User: The target is the Metanogen output domain-containing protein from Thermofilum sp.

Target sequence: MGDCGAVEARERFLKAFIEALNSLKVLTVGLSKVAAEEASSKVIDELSLKASDEVIASLRELLHVFGVEAEVSVSSEELEVRVIAPCPFSLVACDRFCPLPHVAAVHLSSGKARWSPKREGQLFVKKGEKGCVFTLTKVPRELTSTEDNES

Starting minibinder: MSLRLRIAKLQLEHVAKRGYYDEIIIMDAVNIVFDYVEEEGGGGPSPEALERLDELRSAVENGASNRRVRRLVKRAVRALSQ

Computed backbone of the complex, before any changes:
Amino acid sequence: MGDCGAVEARERFLKAFIEALNSLKVLTVGLSKVAAEEASSKVIDELSLKASDEVIASLRELLHVFGVEAEVSVSSEELEVRVIAPCPFSLVACDRFCPLPHVAAVHLSSGKARWSPKREGQLFVKKGEKGCVFTLTKVPRELTSTEDNES
Amino acid sequence: MSLRLRIAKLQLEHVAKRGYYDEIIIMDAVNIVFDYVEEEGGGGPSPEALERLDELRSAVENGASNRRVRRLVKRAVRALSQ
């Protein structure tokens, strides 16, 4: 490695820090989700980002703010995001600790509907040759209560 | 309280603050506590806390309403805090 810029040095430290936390056997899927959601809420609030009724546009705005190039497609009540390499989160381990699906879900959930990253067993992100793919699903809201305005 | 138990409580507190159901976070926290009890044997959560967590696990497994699950989460946090 020739020169490491200040940005690269910080990213290398962050990656090493996450890997160290993982080695402590306390960084479970649940804790990782909580941490990503808490961090996301803070950053979204600090940047004054707000999701609108135009869900796809809101998702694309978030991706742009984080410097993520991606293709967004709609399938049923799902949003598929195909990240175009290089991903700015590429130094973070993608198996369990990628923050991007959680950041996107938190952002979109500030709008009218709640969104969650789709989980298939172990992961929230599928890593492929052309880039990572994750899916956001709309959380069903039970509006049929015998008592109006459930919260 | 051990670090593992504090982490499980933190996860449940997060769900309680969020105001809506999250099966992934809840079940992960419940499993942390019961795995701890099975592995360590002593100095664990109170019998009341274990009973509240078992009720919470059952509610999630039986598909209880968001309102009931959230109430049981709050009760579990309270019991873990004693």
């Amino acid at each position: 490695m020739g020169d490491c810029g200040a940005v690269e040095a910080r990213e290398r430290f962050l990656k090493a820090f996450i890997e160290a936390l993982n080695s402590l056997k306390v960084l479970t899927v649940g804790l990782s989700k909580v941490a990503a959601e808490e961090a996301s809420s803070k950053v979204i609030d600090e940047l004054s980002l707000k999701a609108s009724d135009e869900v796809i546009a809101s998702l694309r705005e978030l991706l742009h703010v984080f410097g993520v190039e991606a293709e967004v497609s709609v399938s049923s009540e799902e949003l598929e995001v195909r990240v175009i390499a290089p991903c700015p989160f590429s130094l973070v381990a993608c198996d369990r600790f990628c923050p991007l699906p959680h950041v996107a879900a938190v952002h979109l959930s500030s709008g009218k509907a709640r969104w969650s990253p789709k989980r298939e067993g172990q992961l929230f992100v599928k890593k492929g040759e052309k880039g990572c793919v994750f899916t956001l699903t709309k959380v069903p809201r039970e509006l049929t209560s015998t008592e109006d305005n459930e919260s | 309280m051990s670090l593992r138990l504090r982490i499980a409580k933190l996860q449940l507190e997060h769900v309680a603050k969020r105001g809506y159901y999250d099966e992934i976070i809840i079940m992960d926290a419940v499993n942390i506590v019961f795995d701890y009890v099975e592995e360590e044997g002593g100095g664990g959560p109170s019998p009341e806390a274990l009973e509240r967590l078992d009720e919470l696990r059952s509610a999630v497994e039986n598909g209880a309403s968001n309102r009931r699950v959230r109430r049981l989460v709050k009760r579990a946090v309270r019991a873990l805090s004693q």

All structures and effects on binding here come from predictions of the complex, not from measurements.

The first step makes D28T in the binder's helix 2 and R70S in helix 4. What happens?

Reply: The pair is predicted to destabilize the complex strongly. Binder D28 hydrogen-bonds to target T28 and the G30 backbone, whereas threonine only rests against G30. Position 70 grazes the target either way, so the lost bonds are the likelier cause. The starting design remains the parent.

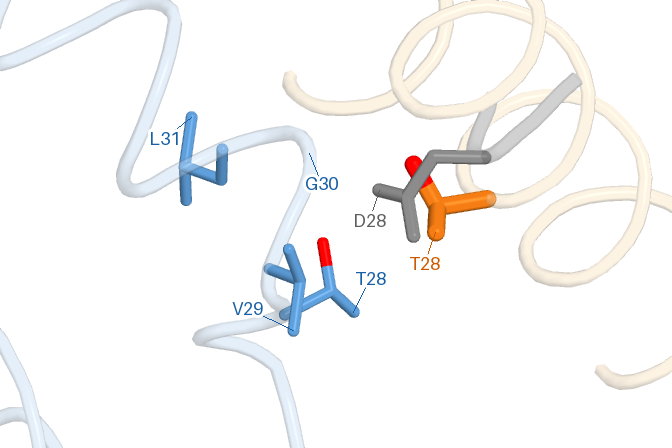
D28T beside target T28 and G30, with the old side chain gray, the new one orange and target residues blue. Only one of the repeated predictions is pictured each time, with dashes for its possible hydrogen bonds; only those that persist from model to model count as bonds in the text.

User: What about I25T with D28L, both in helix 2?

Reply: The calculation strongly disfavors them and finds no reliable binding pose. In the parent, I25 lies against target K33 and V34. Threonine offers less nonpolar surface there, and leucine cannot make aspartate's hydrogen bonds, so either could be responsible.

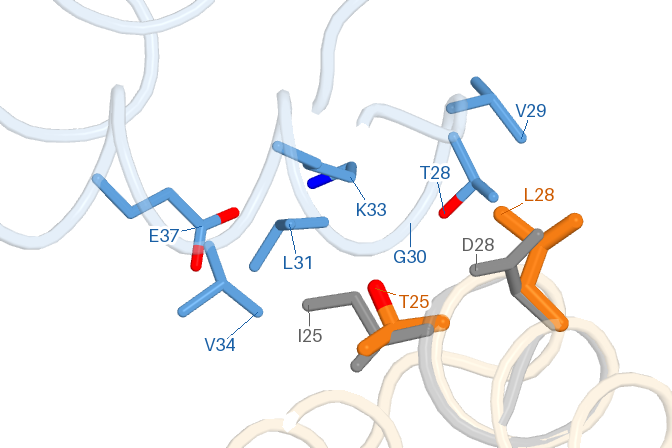
D28L and I25T, overlaid on the parent's pose near target T28, G30, K33 and V34.

User: And I25R with R67S in helix 4?

Reply: These are predicted to impair binding severely, leaving the binder's placement uncertain. Its R67 only brushes target E147 and E150. I25R is the stronger suspect, since it would bring a long, positive side chain up to target K33.

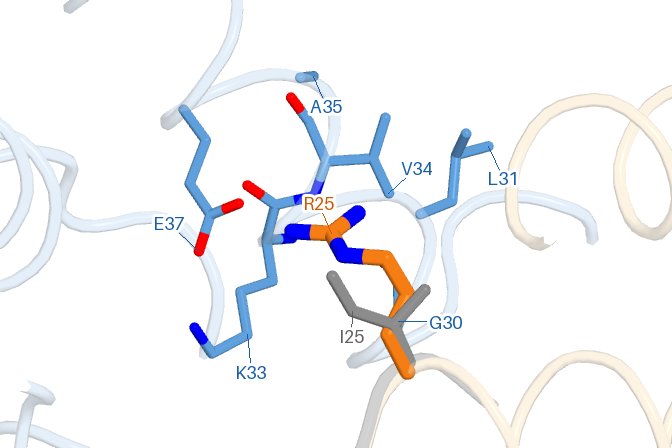
I25R, overlaid on the parent's pose near target K33, V34 and E37.

User: How does I7V in helix 1 fare with D28M?

Reply: It is predicted to be highly deleterious, and no dependable pose emerges. Valine shortens the side chain touching target L31, while methionine removes the carboxylate that bonds to target T28 and G30. Their effects cannot be separated.

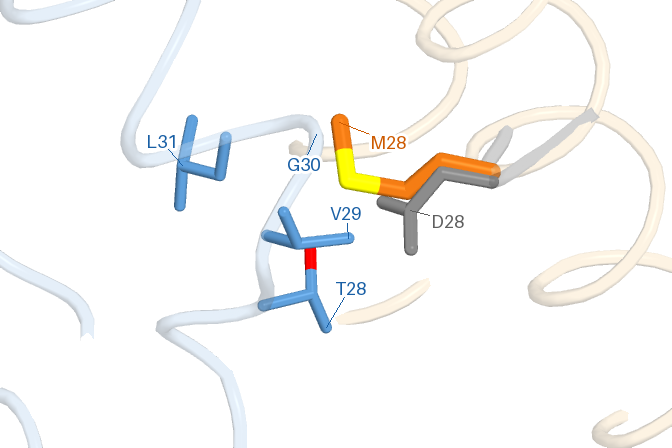
D28M, superimposed on the parent's pose beside target T28 and G30.

User: Next come I24Q in helix 2 and R67N.

Reply: They are predicted to destabilize the complex. Binder I24 sits against target V29, K33, R119 and F124. Glutamine keeps the F124 contact and hydrogen-bonds to target K33 and the P117 backbone, while binder N67 bonds to the target's E147 backbone. The new bonds apparently do not repay the lost nonpolar packing.

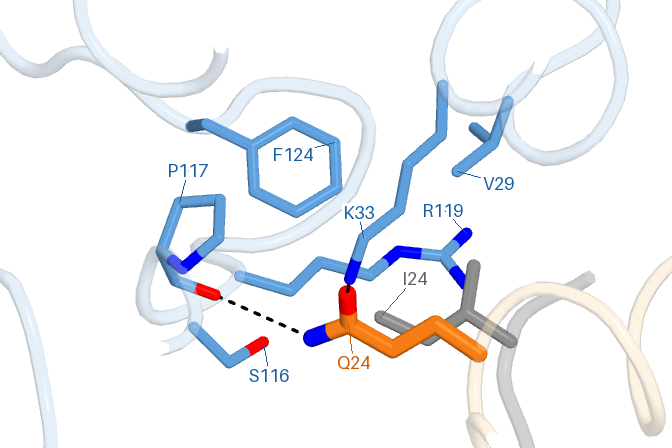
I24Q among target V29, K33, P117, R119 and F124.

User: What about R4Q and H14Y in helix 1, with Y20E in the following loop?

Reply: This set is predicted to improve binding and becomes the parent. Binder Y20 merely leans on target R114, whereas glutamate forms salt bridges with R114 and R141. At position 14, tyrosine keeps histidine's packing against target V34 and E38 and its bond to E37, trading the E38 hydrogen bond for packing against E37. Position 4 makes no consistent contact. Charge pairing plausibly helps, though no mutation is tested alone.

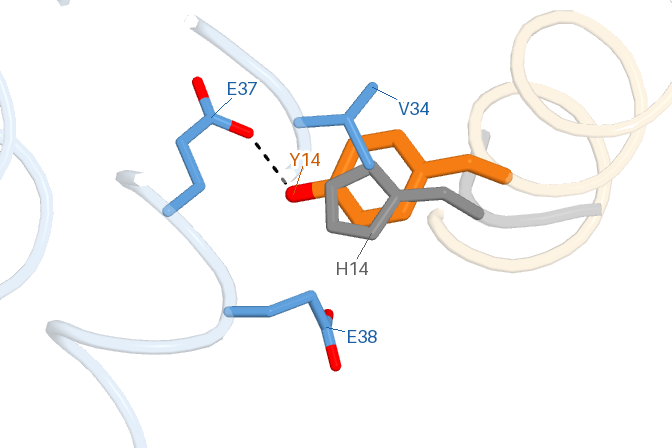
H14Y beside target V34, E37 and E38.

User: The next step combines I25W with S65N, in the loop before helix 4.

Reply: A large loss of binding is predicted, with no trustworthy pose. Binder S65 has no regular partner in the parent, which suggests that tryptophan is too bulky for the space beside target K33 and V34.

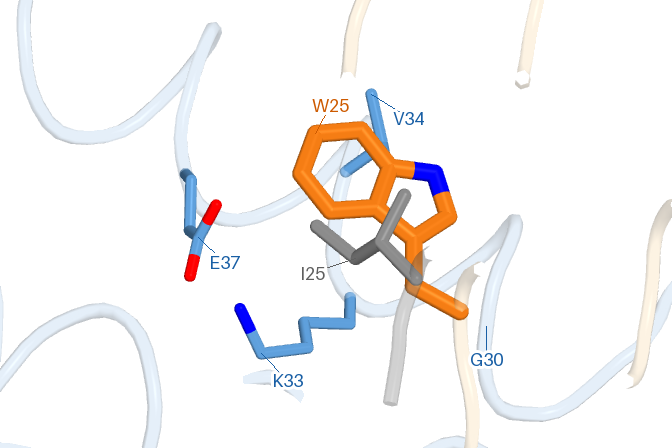
I25W, placed on the parent's pose near target K33 and V34.

User: And E20W with I25D?

Reply: The pair is heavily disfavored by the calculation, which cannot place the binder reliably. Tryptophan cannot keep the salt bridges to target R114 and R141, and aspartate would put a charge against nonpolar target V34. Both could hurt.

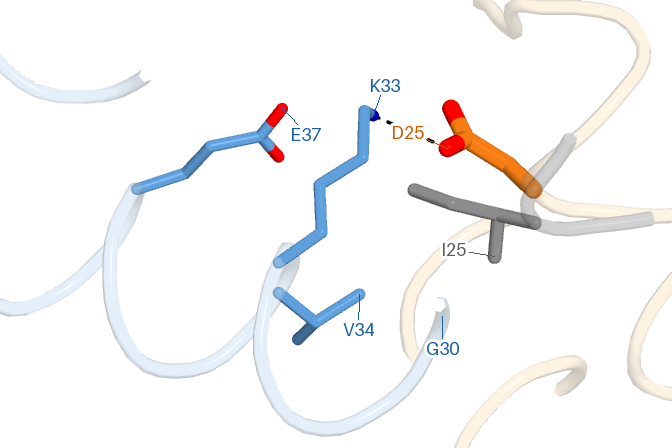
I25D, overlaid on the parent's pose near target K33, V34 and E37.

User: What do L10I in helix 1 and N31R in helix 2 do?

Reply: They are predicted to be beneficial, and both pass into the parent. Binder L10 grazes target L31 and V34, and isoleucine grazes only L31. Binder position 31 has no persistent contact before or after, so the contacts do not explain the gain.

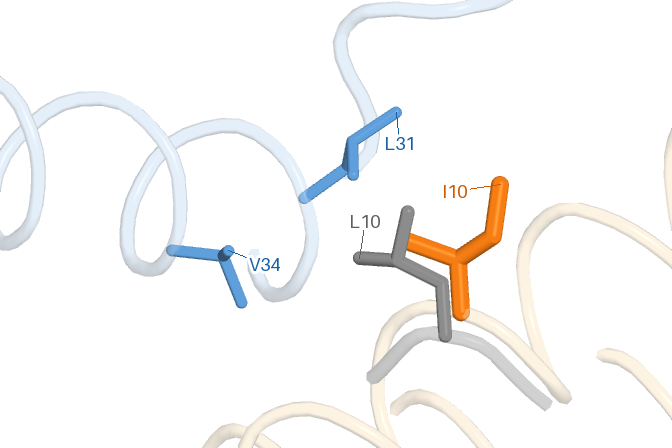
L10I near target L31 and V34.

User: How about I25E with I32V, also in helix 2?

Reply: These are predicted to destabilize the complex greatly. Binder E25 still meets target K33 and V34 and even gains a salt bridge to K33, but it lies near the negative E37. Valine loosens position 32's contact with target T28. The binder shifts, and its Q11 loses hydrogen bonds to target T28 and L31, so the new bridge seems to come at a cost elsewhere.

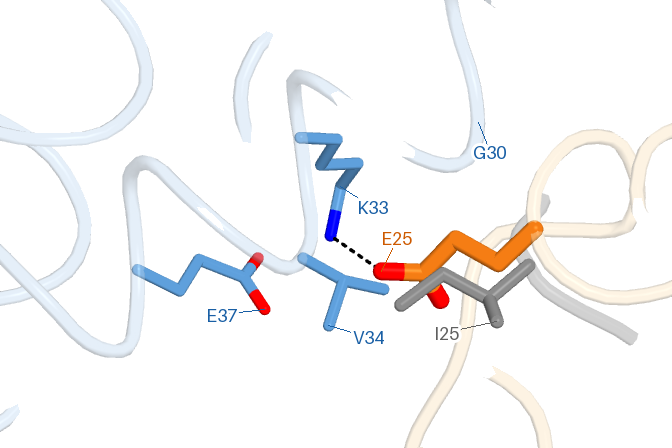
I25E beside target K33, V34 and E37.

User: Next are Q11L in helix 1 and R18Y in the loop after it.

Reply: The prediction is strongly deleterious. Binder Q11 hydrogen-bonds to target T28 and the L31 backbone, while leucine only packs against L31 and V34. Binder R18 gives up its salt bridge to target E37 for a tyrosine that skims E38. The pose moves, plausibly because these polar links help position it.

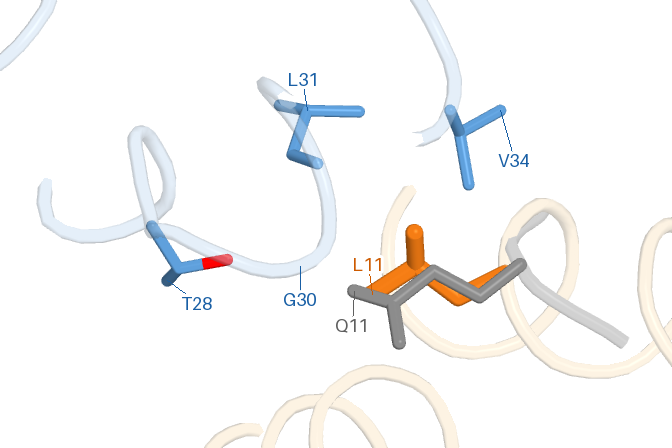
Q11L among target T28, G30, L31 and V34.

User: What happens with D28G and S65E?

Reply: They are predicted to impair binding sharply. Glycine loses aspartate's packing against target V29 and G30 and its bond to the G30 backbone. Binder position 65 loses only a glancing contact with target E147, so D28G probably matters more. Glycine may also loosen the helix.

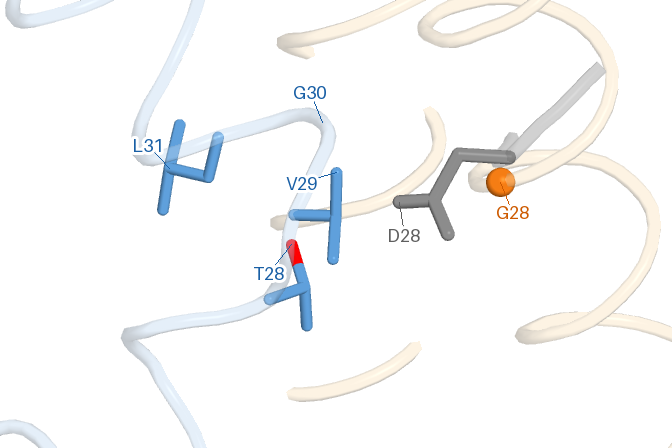
D28G beside target V29 and G30.

User: And I7T, Y14R and E20A together?

Reply: The calculation strongly disfavors them. Binder R14 gains salt bridges to target E37 and E38, but binder R18 loses its own to E37, and alanine drops those to target R114 and R141. Threonine at position 7 keeps target L31 but loses V26. The losses seem to outweigh the new pairing.

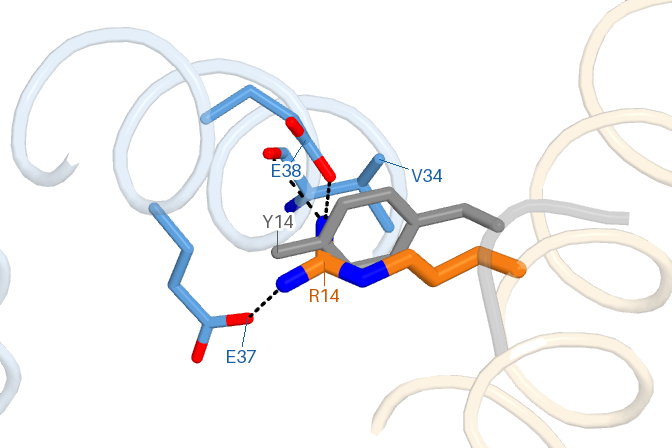
Y14R beside target V34, E37 and E38.

User: What about G19P, in the loop after helix 1, with R70M?

Reply: This step is predicted to stabilize the complex and gives the new parent. Neither position contacts the target consistently, before or after. Binder R18 is no longer near the like charges of target K33 and R114, and proline may stiffen the loop, but both explanations are tentative.

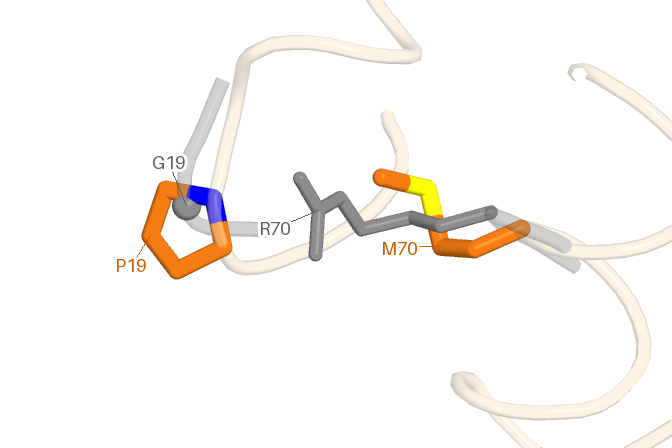
G19P and R70M, with no target residue close enough to be drawn.

User: How do R67Q and R68Q in helix 4 fare?

Reply: They are predicted to be about neutral, and the parent is kept. The arginines only brush the target's acidic tail, including D148, and the glutamines make no lasting contact. Those light touches appear to contribute little.

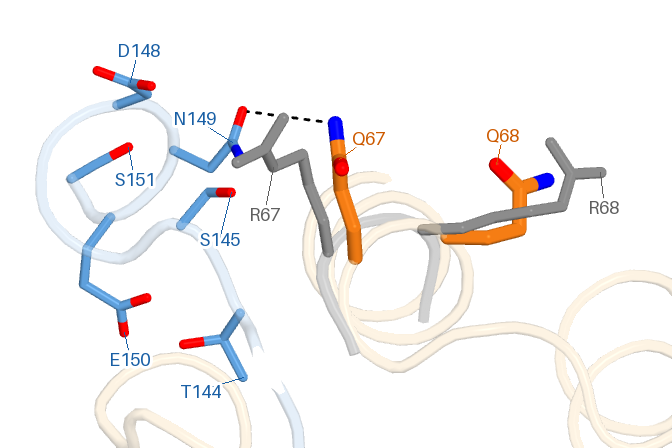
R67Q and R68Q near target D148, E150 and S151.

User: And R18F with D28R?

Reply: These are predicted to be severely deleterious, with no credible pose. Binder R18 has no consistent partner in this parent, which points toward D28R. Arginine is much longer than aspartate and cannot accept a hydrogen bond from the target's G30 backbone.

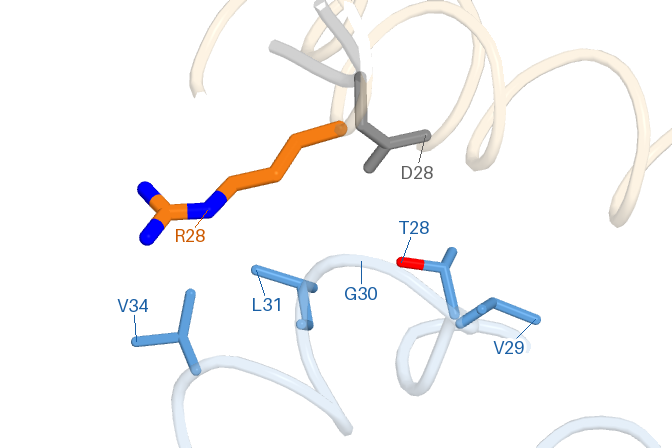
D28R, superimposed on the parent's pose near target T28, V29 and G30.

User: What about L3A in helix 1 with E20L?

Reply: The pair is predicted to impair binding. Leucine at position 20 rests against target R114, T144 and T146 but forfeits the salt bridges, probably the main cost. Alanine loses faint contacts with target L24 and V26, and binder N66 loses its backbone bond to target E142.

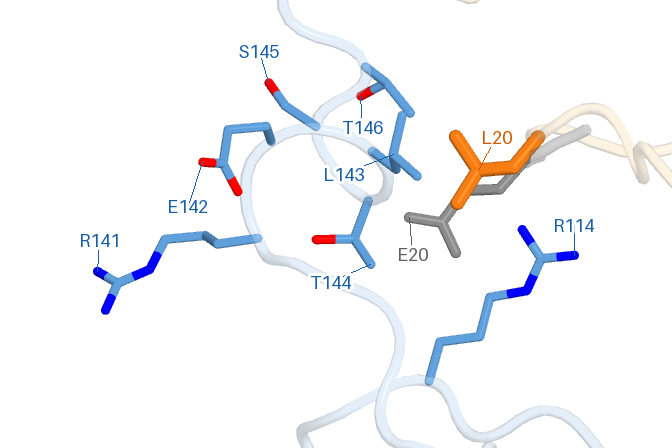
E20L near target R114, R141, T144 and T146.

User: Which design is best overall?

Reply: It is the parent carrying R4Q, L10I, H14Y, G19P, Y20E, N31R and R70M. It is predicted to bind far better than the starting design, with a confidently modelled interface.

Final sequence: MSLQLRIAKIQLEYVAKRPEYDEIIIMDAVRIVFDYVEEEGGGGPSPEALERLDELRSAVENGASNRRVMRLVKRAVRALSQ

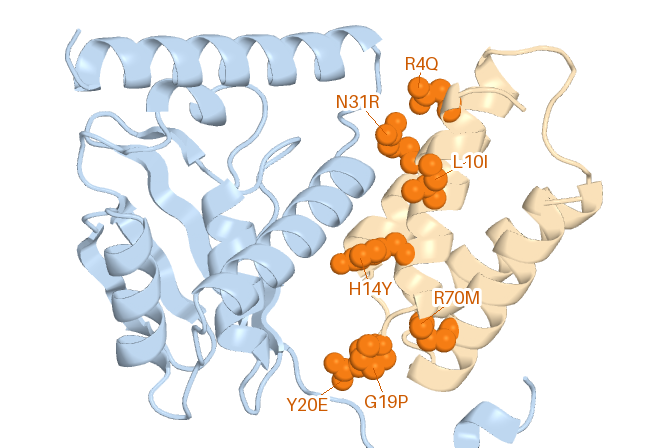
The whole final complex, with the target pale blue, the binder pale orange and side chains that differ from the start as orange spheres.

User: What does this target want from a binder?

Reply: The predictions favor polar side chains that bond to the target's backbone at G30 and L31, supplied by binder D28 and Q11. Around them they favor nonpolar packing: binder I7 on target V26 and L31, I24 on K33 and F124, I25 on K33 and V34, and I32 on T28. The preferred designs also have tyrosine at position 14, against target V34, E37 and E38, and glutamate at position 20, paired with target R114 and R141.

Mutations always come in groups here, so individual roles are inferred. Still, every variant replacing binder I25 or D28 is strongly disfavored, whether the substitute is smaller, bulkier or differently charged. The predictions also argue against removing the charge from binder E20, or sacrificing established packing and backbone bonds for a new polar contact.